Target, a helix-turn-helix domain protein from Clostridium: MVVNRDVIRTLLKENQWSQNELANRVGVSRVTISRILNNKRGAGRKVIGGLIRTFPNQGVSTLFIDIYKNKEEVL

Starting binder, a nanobody (VHH): EVQLVESGGGVVQPGGSLRLSCAASGFTFSKKIMYWYRQAAGIERELIASILPSGRGYYVDSVKGRFTISRDNSENTMYLQMNSLRAEDTGLYYCAKLRPTGSGGPPGIGPSAYWGQGTLVTVSS

Modelled complex:
């Protein structure tokens, strides 16, 4: 499962959050957030859970891209 | 003042189609993620679709391929085209503007959701 970076970036803009603010809320390092936002690789269990807790009204289908069910290329 | 007004609901037979509209005012619509939720009797309100400012839509599996979310940022209006309707699609449909709790606070629940009054969709044979 890969983070939907466009959605996450939009949510950061809407809330005026830095990547460090997101990292604190997710419970990971800022470097981890930066790597996820700049890389199309899958997110680990801690990041997935933290994003769901941070954005409880967004739903999994909004926050994440399922590479086996979407037409977008993810490598 | 944020206002969201849903319209377009009605009674249709299974397999039918409806197009819902959400007229928005009181905020910068073109910059916000917008959402459709629905609520059937005895069930909690569930997210069914969302749409980015760019027009890119996302769907839960139960409506994917049947429903299409769209927006017209110049008219401050969001739409939900519902095709191949089923009895289980019956419910009250809401558009919404949501966001997490504000900066610096703990993550979780906050009163950041604005809802319209909803528009009723009834799918019956």
């Amino acid at each position: 499962m890969v983070v939907n970076r466009d959605v996450i970036r939009t949510l950061l803009k809407e809330n005026q959050w830095s990547q460090n603010e997101l990292a604190n809320r997710v419970g990971v390092s800022r470097v981890t957030i930066s790597r996820i936002l700049n890389n199309k690789r899958g997110a680990g269990r801690k990041v997935i859970g933290g994003l769901i807790r941070t954005f409880p009204n967004q739903g999994v289908s909004t926050l994440f891209i399922d590479i086996y069910k979407n037409k977008e290329e993810v490598l | 003042e944020v206002q969201l007004v849903e319209s377009g609901g009605g009674v249709v037979q299974p397999g039918g189609s409806l197009r819902l509209s959400c007229a928005a005012s009181g905020f910068t619509f073109s910059k916000k993620i917008m959402y459709w939720y629905r609520q059937a009797a005895g069930i909690e309100r569930e997210l069914i679709a969302s749409i980015l400012p760019s027009g890119r839509g996302y769907y839960v599996d139960s409506v994917k391929g049947r429903f299409t979310i769209s927006r017209d940022n110049s008219e401050n209006t969001m739409y939900l085209q519902m095709n191949s309707l089923r009895a289980e699609d019956t419910g009250l449909y809401y558009c919404a503007k949501l966001r997490p709790t504000g900066s610096g606070g703990p993550p979780g629940i906050g009163p950041s959701a604005y809802w319209g009054q909803g528009t009723l969709v009834t799918v019956s044979s």

The site combines helical surface with adjoining loops. The binder's CDR1 lies against the target's helical T10, L11 and E14 and reaches Q58 in a loop. CDR2 covers target N4, D6, V7 and T62, while CDR3 meets target N15, W17, F55 and N57. Numbering runs sequentially along each chain and follows no antibody scheme.

All structures here are computed, and each outcome comes from scoring a predicted interface, with nothing measured. Each step makes a swap in the template, the best design up to that point.

## Step 1: G110V

G110V leaves the score essentially unchanged. Neither glycine nor valine at this CDR3 position holds a steady contact with the target, so the added nonpolar surface goes unused. The backbone of binder Y59 loses its hydrogen bond to target S61 at no evident cost. The starting design remains the template.

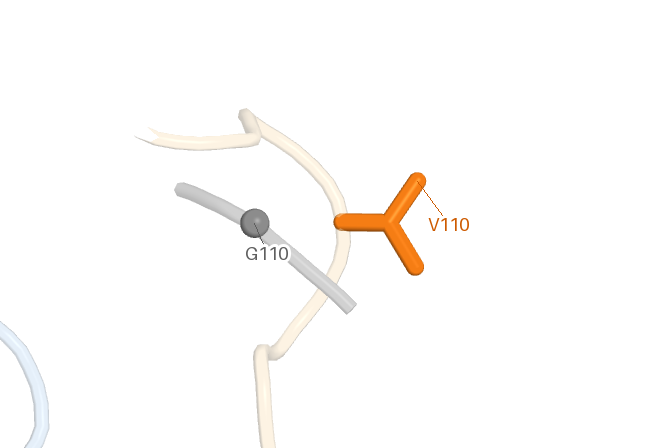
G110V, with the old binder laid onto the new pose, the old side chain gray and the new one orange; target residues, blue in the close-ups, are too distant to appear here. The close-ups each come from a single predicted structure, whose polar contacts are dashed; the text follows the consensus of the predictions, so the two can differ.

## Step 2: L98S

L98S is computed to be unfavorable. The CDR3 leucine rests against target N57, whereas with serine the complex cannot be modelled with confidence. The small polar side chain may remove packing that supports the loop, although there are no reliable new contacts to confirm this. Leucine stays.

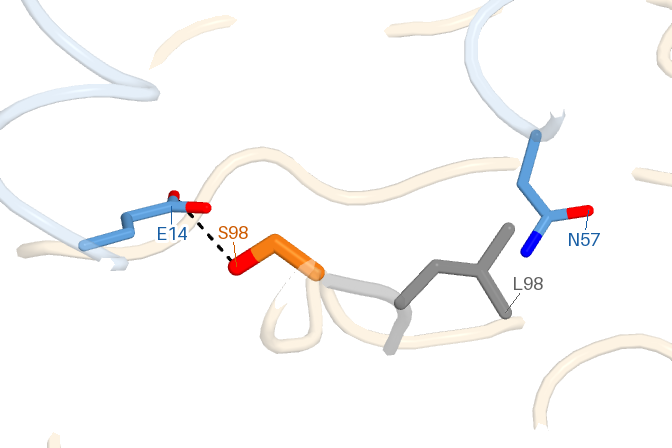
L98S, shown with target E14 and N57.

## Step 3: P107L

P107L scores about level with the template and is not adopted. This CDR3 position has no lasting contact with the target before or after the swap. As in step 1, the bond from the binder's Y59 backbone to target S61 disappears, which suggests that it contributes little.

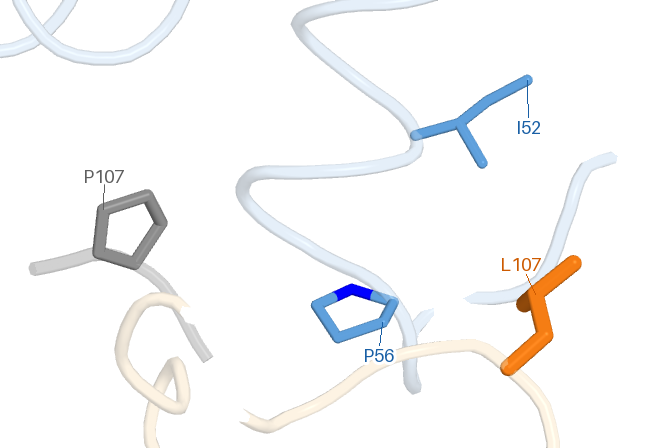
P107L, with the old binder laid onto the new pose and target I52 and P56 drawn.

## Step 4: Y58D

Y58D is inferior by the score. In CDR2, the tyrosine hydrogen-bonds to target N4 and lies against N4, V7 and T62. The aspartate variant yields no dependable binding geometry. A short, charged side chain is probably a poor substitute for a ring covering partly nonpolar surface, and tyrosine is retained.

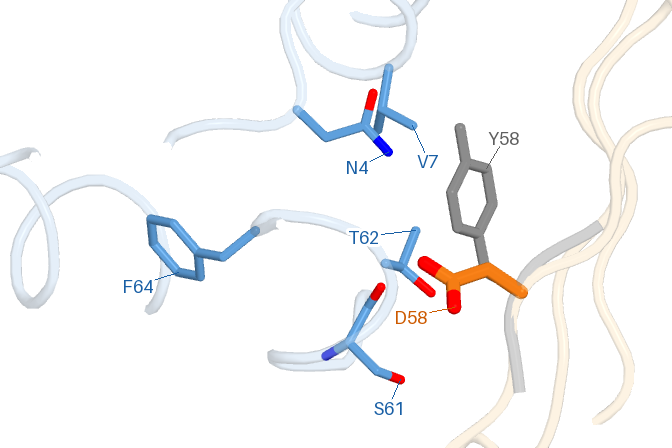
Y58D among target N4, V7, S61, T62 and F64.

## Step 5: I33L

I33L is superior by the score and enters the template. Both isomers at this CDR1 position touch target T10 and L11, and both hydrogen-bond through the backbone to target E14. The contacts therefore do not explain the gain. Leucine branches one carbon farther from the backbone, which may let it sit more comfortably against the helix.

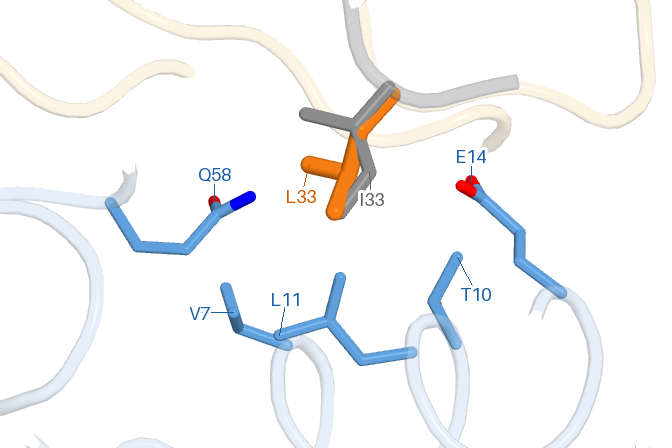
I33L beside target V7, T10, L11, E14 and Q58.

## Step 6: Y58H

Y58H is computed to be neutral, so the template keeps tyrosine. Histidine preserves the hydrogen bond to target N4, while its packing shifts from target N4 and V7 to T62. Set beside the aspartate result, this suggests that the position suits an aromatic ring able to hydrogen-bond, with some latitude in ring size.

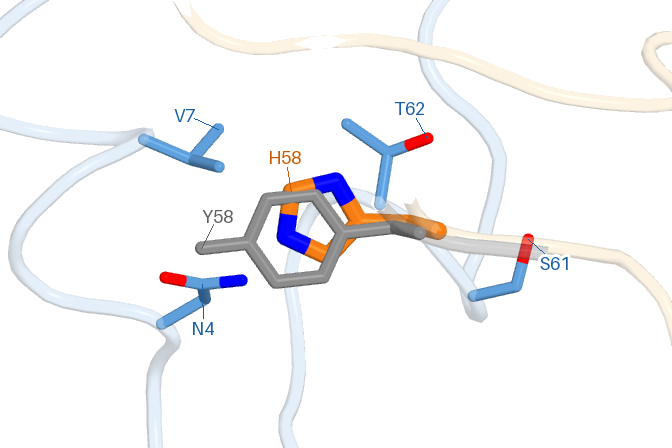
Y58H, shown with target N4, V7, S61 and T62.

## Step 7: A113F

By the score, A113F is far superior. Alanine at this CDR3 position makes no steady contact, but the phenyl ring reaches target N57. Other parts of CDR3 engage too: L98 meets target E14, S103 hydrogen-bonds to target E21, and P111 settles against target W17. The binder's Y59 backbone releases target S61.

The spread of these changes suggests that the ring both adds surface of its own and helps seat the whole loop. The template now carries I33L+A113F.

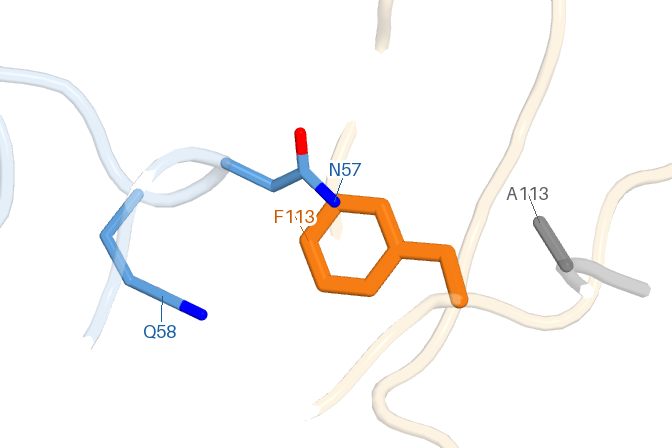
A113F next to target N57 and Q58.

## Step 8: R56K

R56K makes no appreciable difference to the score. The CDR2 arginine lies against target E72 and E73, near the end of the chain. Lysine keeps the positive charge but holds neither contact, implying that this packing matters little. The template is unchanged.

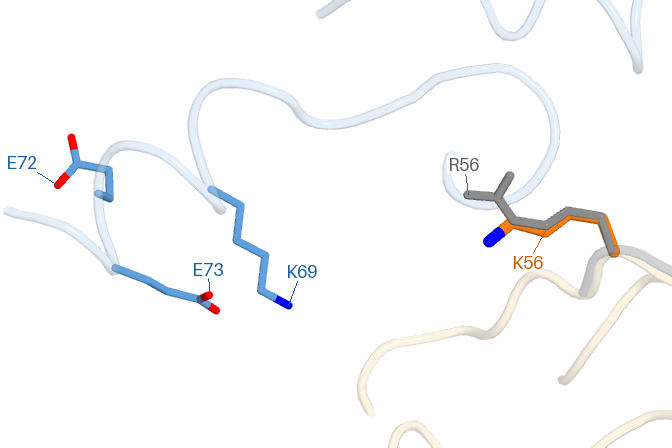
R56K, shown with target K69, E72 and E73.

## Step 9: T101D

T101D is computed to be strongly unfavorable and is discarded. The backbone of this CDR3 threonine hydrogen-bonds to target N15, whereas aspartate has no steady partner. Hydrogen bonds from binder S103 to target E21 and from the binder's I109 backbone to target R25 also vanish, as does the packing of binder S50 on target T62. The return of the Y59 bond to target S61 does not compensate. Since a side-chain swap breaks backbone bonds, the carboxylate probably alters how the loop lies.

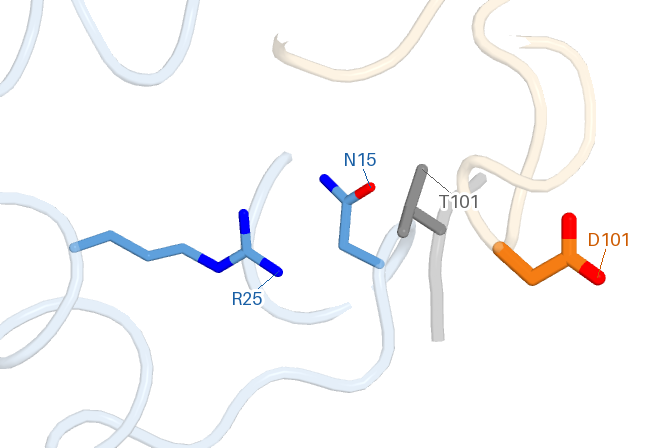
T101D, shown with target N15 and R25.

## Step 10: G110V

G110V, now made on the I33L+A113F template, is computed to be favorable and is carried forward. Glycine here only grazes target R25 and T54, while valine fits against T54 and P56. Binder P100 gains contact with target N15, although binder S103 loses its bond to target E21.

The same swap is neutral in step 1. The likely difference is that CDR3 now lies close enough for valine's methyl groups to find a surface. A swap's value can thus depend on the template that receives it.

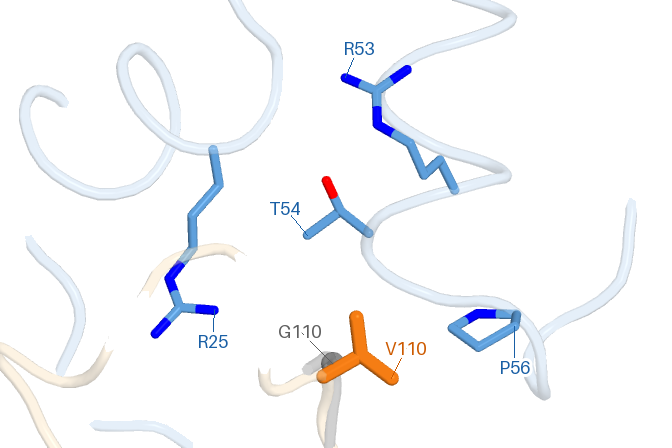
G110V among target R25, R53, T54 and P56.

## Step 11: S50R

S50R proves far inferior by the score. The CDR2 serine touches and hydrogen-bonds to target T62. Arginine does the same and adds a bond to the backbone of target S61, yet binder L33 loses its packing on target V7, and binder Y58 its packing on target N4. The long side chain seems to displace its neighbors, at a cost the extra bond cannot repay. Serine stays.

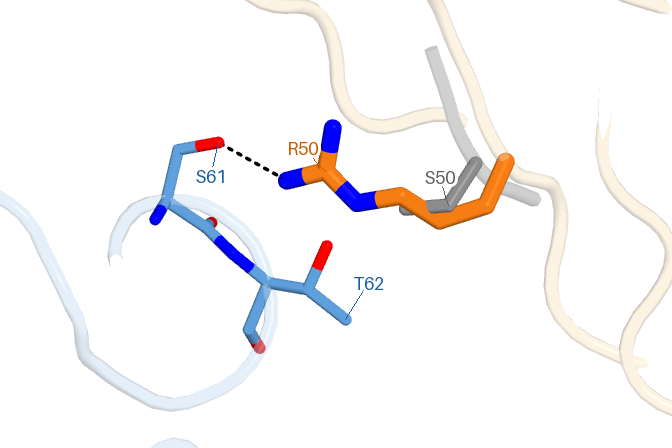
S50R beside target S61 and T62.

## Step 12: P100Q

The computed effect of P100Q is strongly unfavorable, and proline is kept. Proline rests on target N15, while glutamine turns to target E14, touching it and hydrogen-bonding to its backbone. Target N15 also loses its backbone-to-backbone bond with binder G102 and its contact with binder P111. Proline restricts the backbone, and here it plausibly holds CDR3 in a shape that fits around that asparagine.

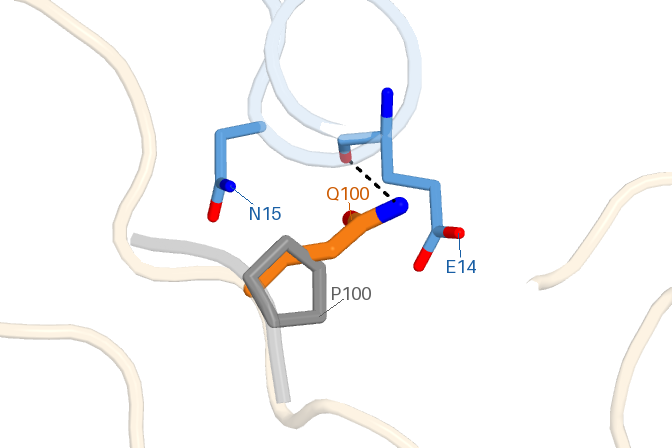
P100Q, shown with target E14 and N15.

## Step 13: Y35H

Y35H is inferior to the template by the score. The CDR1 tyrosine both hydrogen-bonds to target Q58 and lies against it; histidine keeps only the bond. Binder F113 picks up contact with Q58, but binder L33 parts from target V7 and T10, and binder P111 from target N15. The larger ring apparently supports the surrounding fit, so a swap tolerated at binder position 58 is costly here. Tyrosine remains.

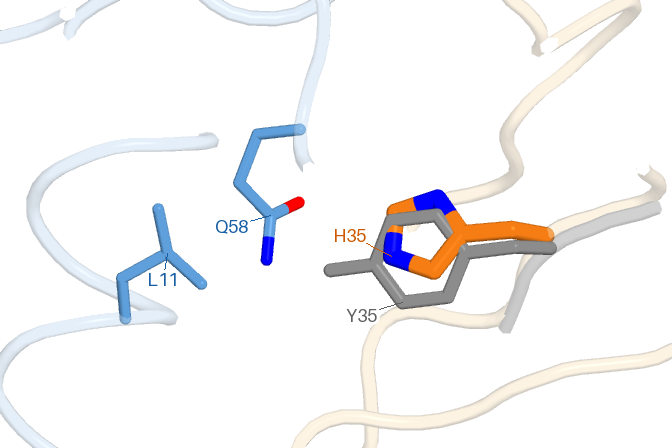
Y35H next to target L11 and Q58.

## Step 14: L98K

L98K is computed to be highly unfavorable and is not kept. Leucine in this template touches target E14, whereas lysine contacts target L11 and hydrogen-bonds to N15. Binder S103 gains a bond to the backbone of target Q16. However, binder P100 no longer packs against target N15, G102 loses its backbone bond to that residue, and T101 loses its bond to target W17. Together with L98S, this points to a preference for a moderately sized nonpolar side chain.

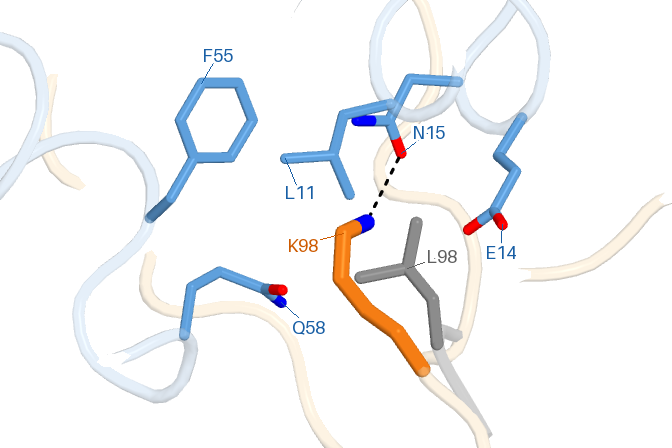
L98K among target L11, E14, N15, F55 and Q58.

## Step 15: L33G

By the score, L33G is far inferior. Leucine now spans target V7, T10 and L11, with its backbone bonded to target E14. With glycine, the prediction finds no trustworthy placement for the binder. Removing the side chain presumably uncovers the helix face and loosens CDR1. The template retains leucine.

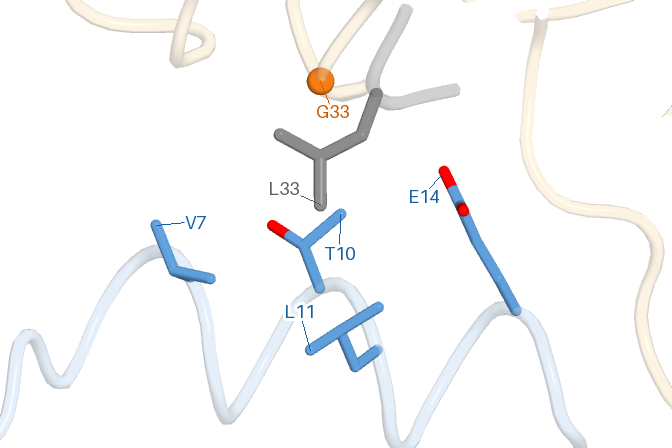
L33G beside target V7, T10, L11 and E14.

## Step 16: L52Y

L52Y is computed to be strongly unfavorable and is set aside. The CDR2 leucine sits against target D6 and V7, and the tyrosine variant has no reliably predicted arrangement on the target. A longer, rigid ring may not fit so close to the helix, but without new contacts to compare, this remains conjecture.

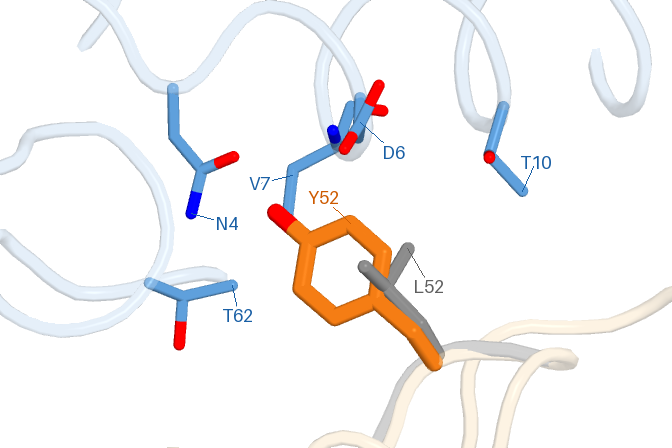
L52Y, with the variant laid onto the earlier design's pose and target N4, D6, V7, T10 and T62 drawn.

## The resulting design

The best design of the series carries I33L+G110V+A113F. It is far superior to the start by the score, and its interface is predicted with confidence.

Final sequence: EVQLVESGGGVVQPGGSLRLSCAASGFTFSKKLMYWYRQAAGIERELIASILPSGRGYYVDSVKGRFTISRDNSENTMYLQMNSLRAEDTGLYYCAKLRPTGSGGPPGIVPSFYWGQGTLVTVSS

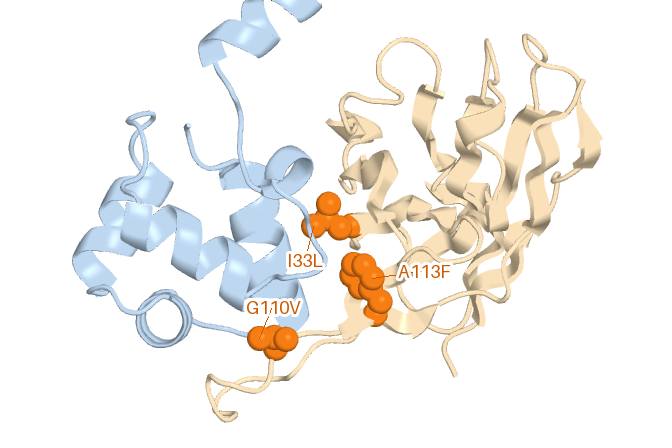
The whole final complex, with the target pale blue, the binder pale orange and the side chains that differ from the start as orange spheres.

## What the target favors

Along the target helix from D6 to E14, the predictions favor closely fitted aliphatic side chains, with leucine the best of those tried at binder positions 33, 52 and 98. Beside them, they favor tyrosine at 35 against target Q58, a small serine at 50 against target T62, and tyrosine or histidine at 58 to bond with target N4.

In CDR3, they favor phenylalanine at 113 against target N57 and, once the loop lies close enough, valine at 110 against target T54 and P56. Proline at 100 and threonine at 101 appear to maintain the loop's fit around target N15 and W17. Binder positions 56 and 107 tolerate the swaps tried.

The predictions argue against smaller side chains at 33 and 35, added bulk at 50 and 52, aspartate at 58 and 101, polar residues at 98, and glutamine at 100. At 50, 98 and 100, a new hydrogen bond accompanies a much poorer score, so an added bond is best judged alongside the contacts its neighbors lose.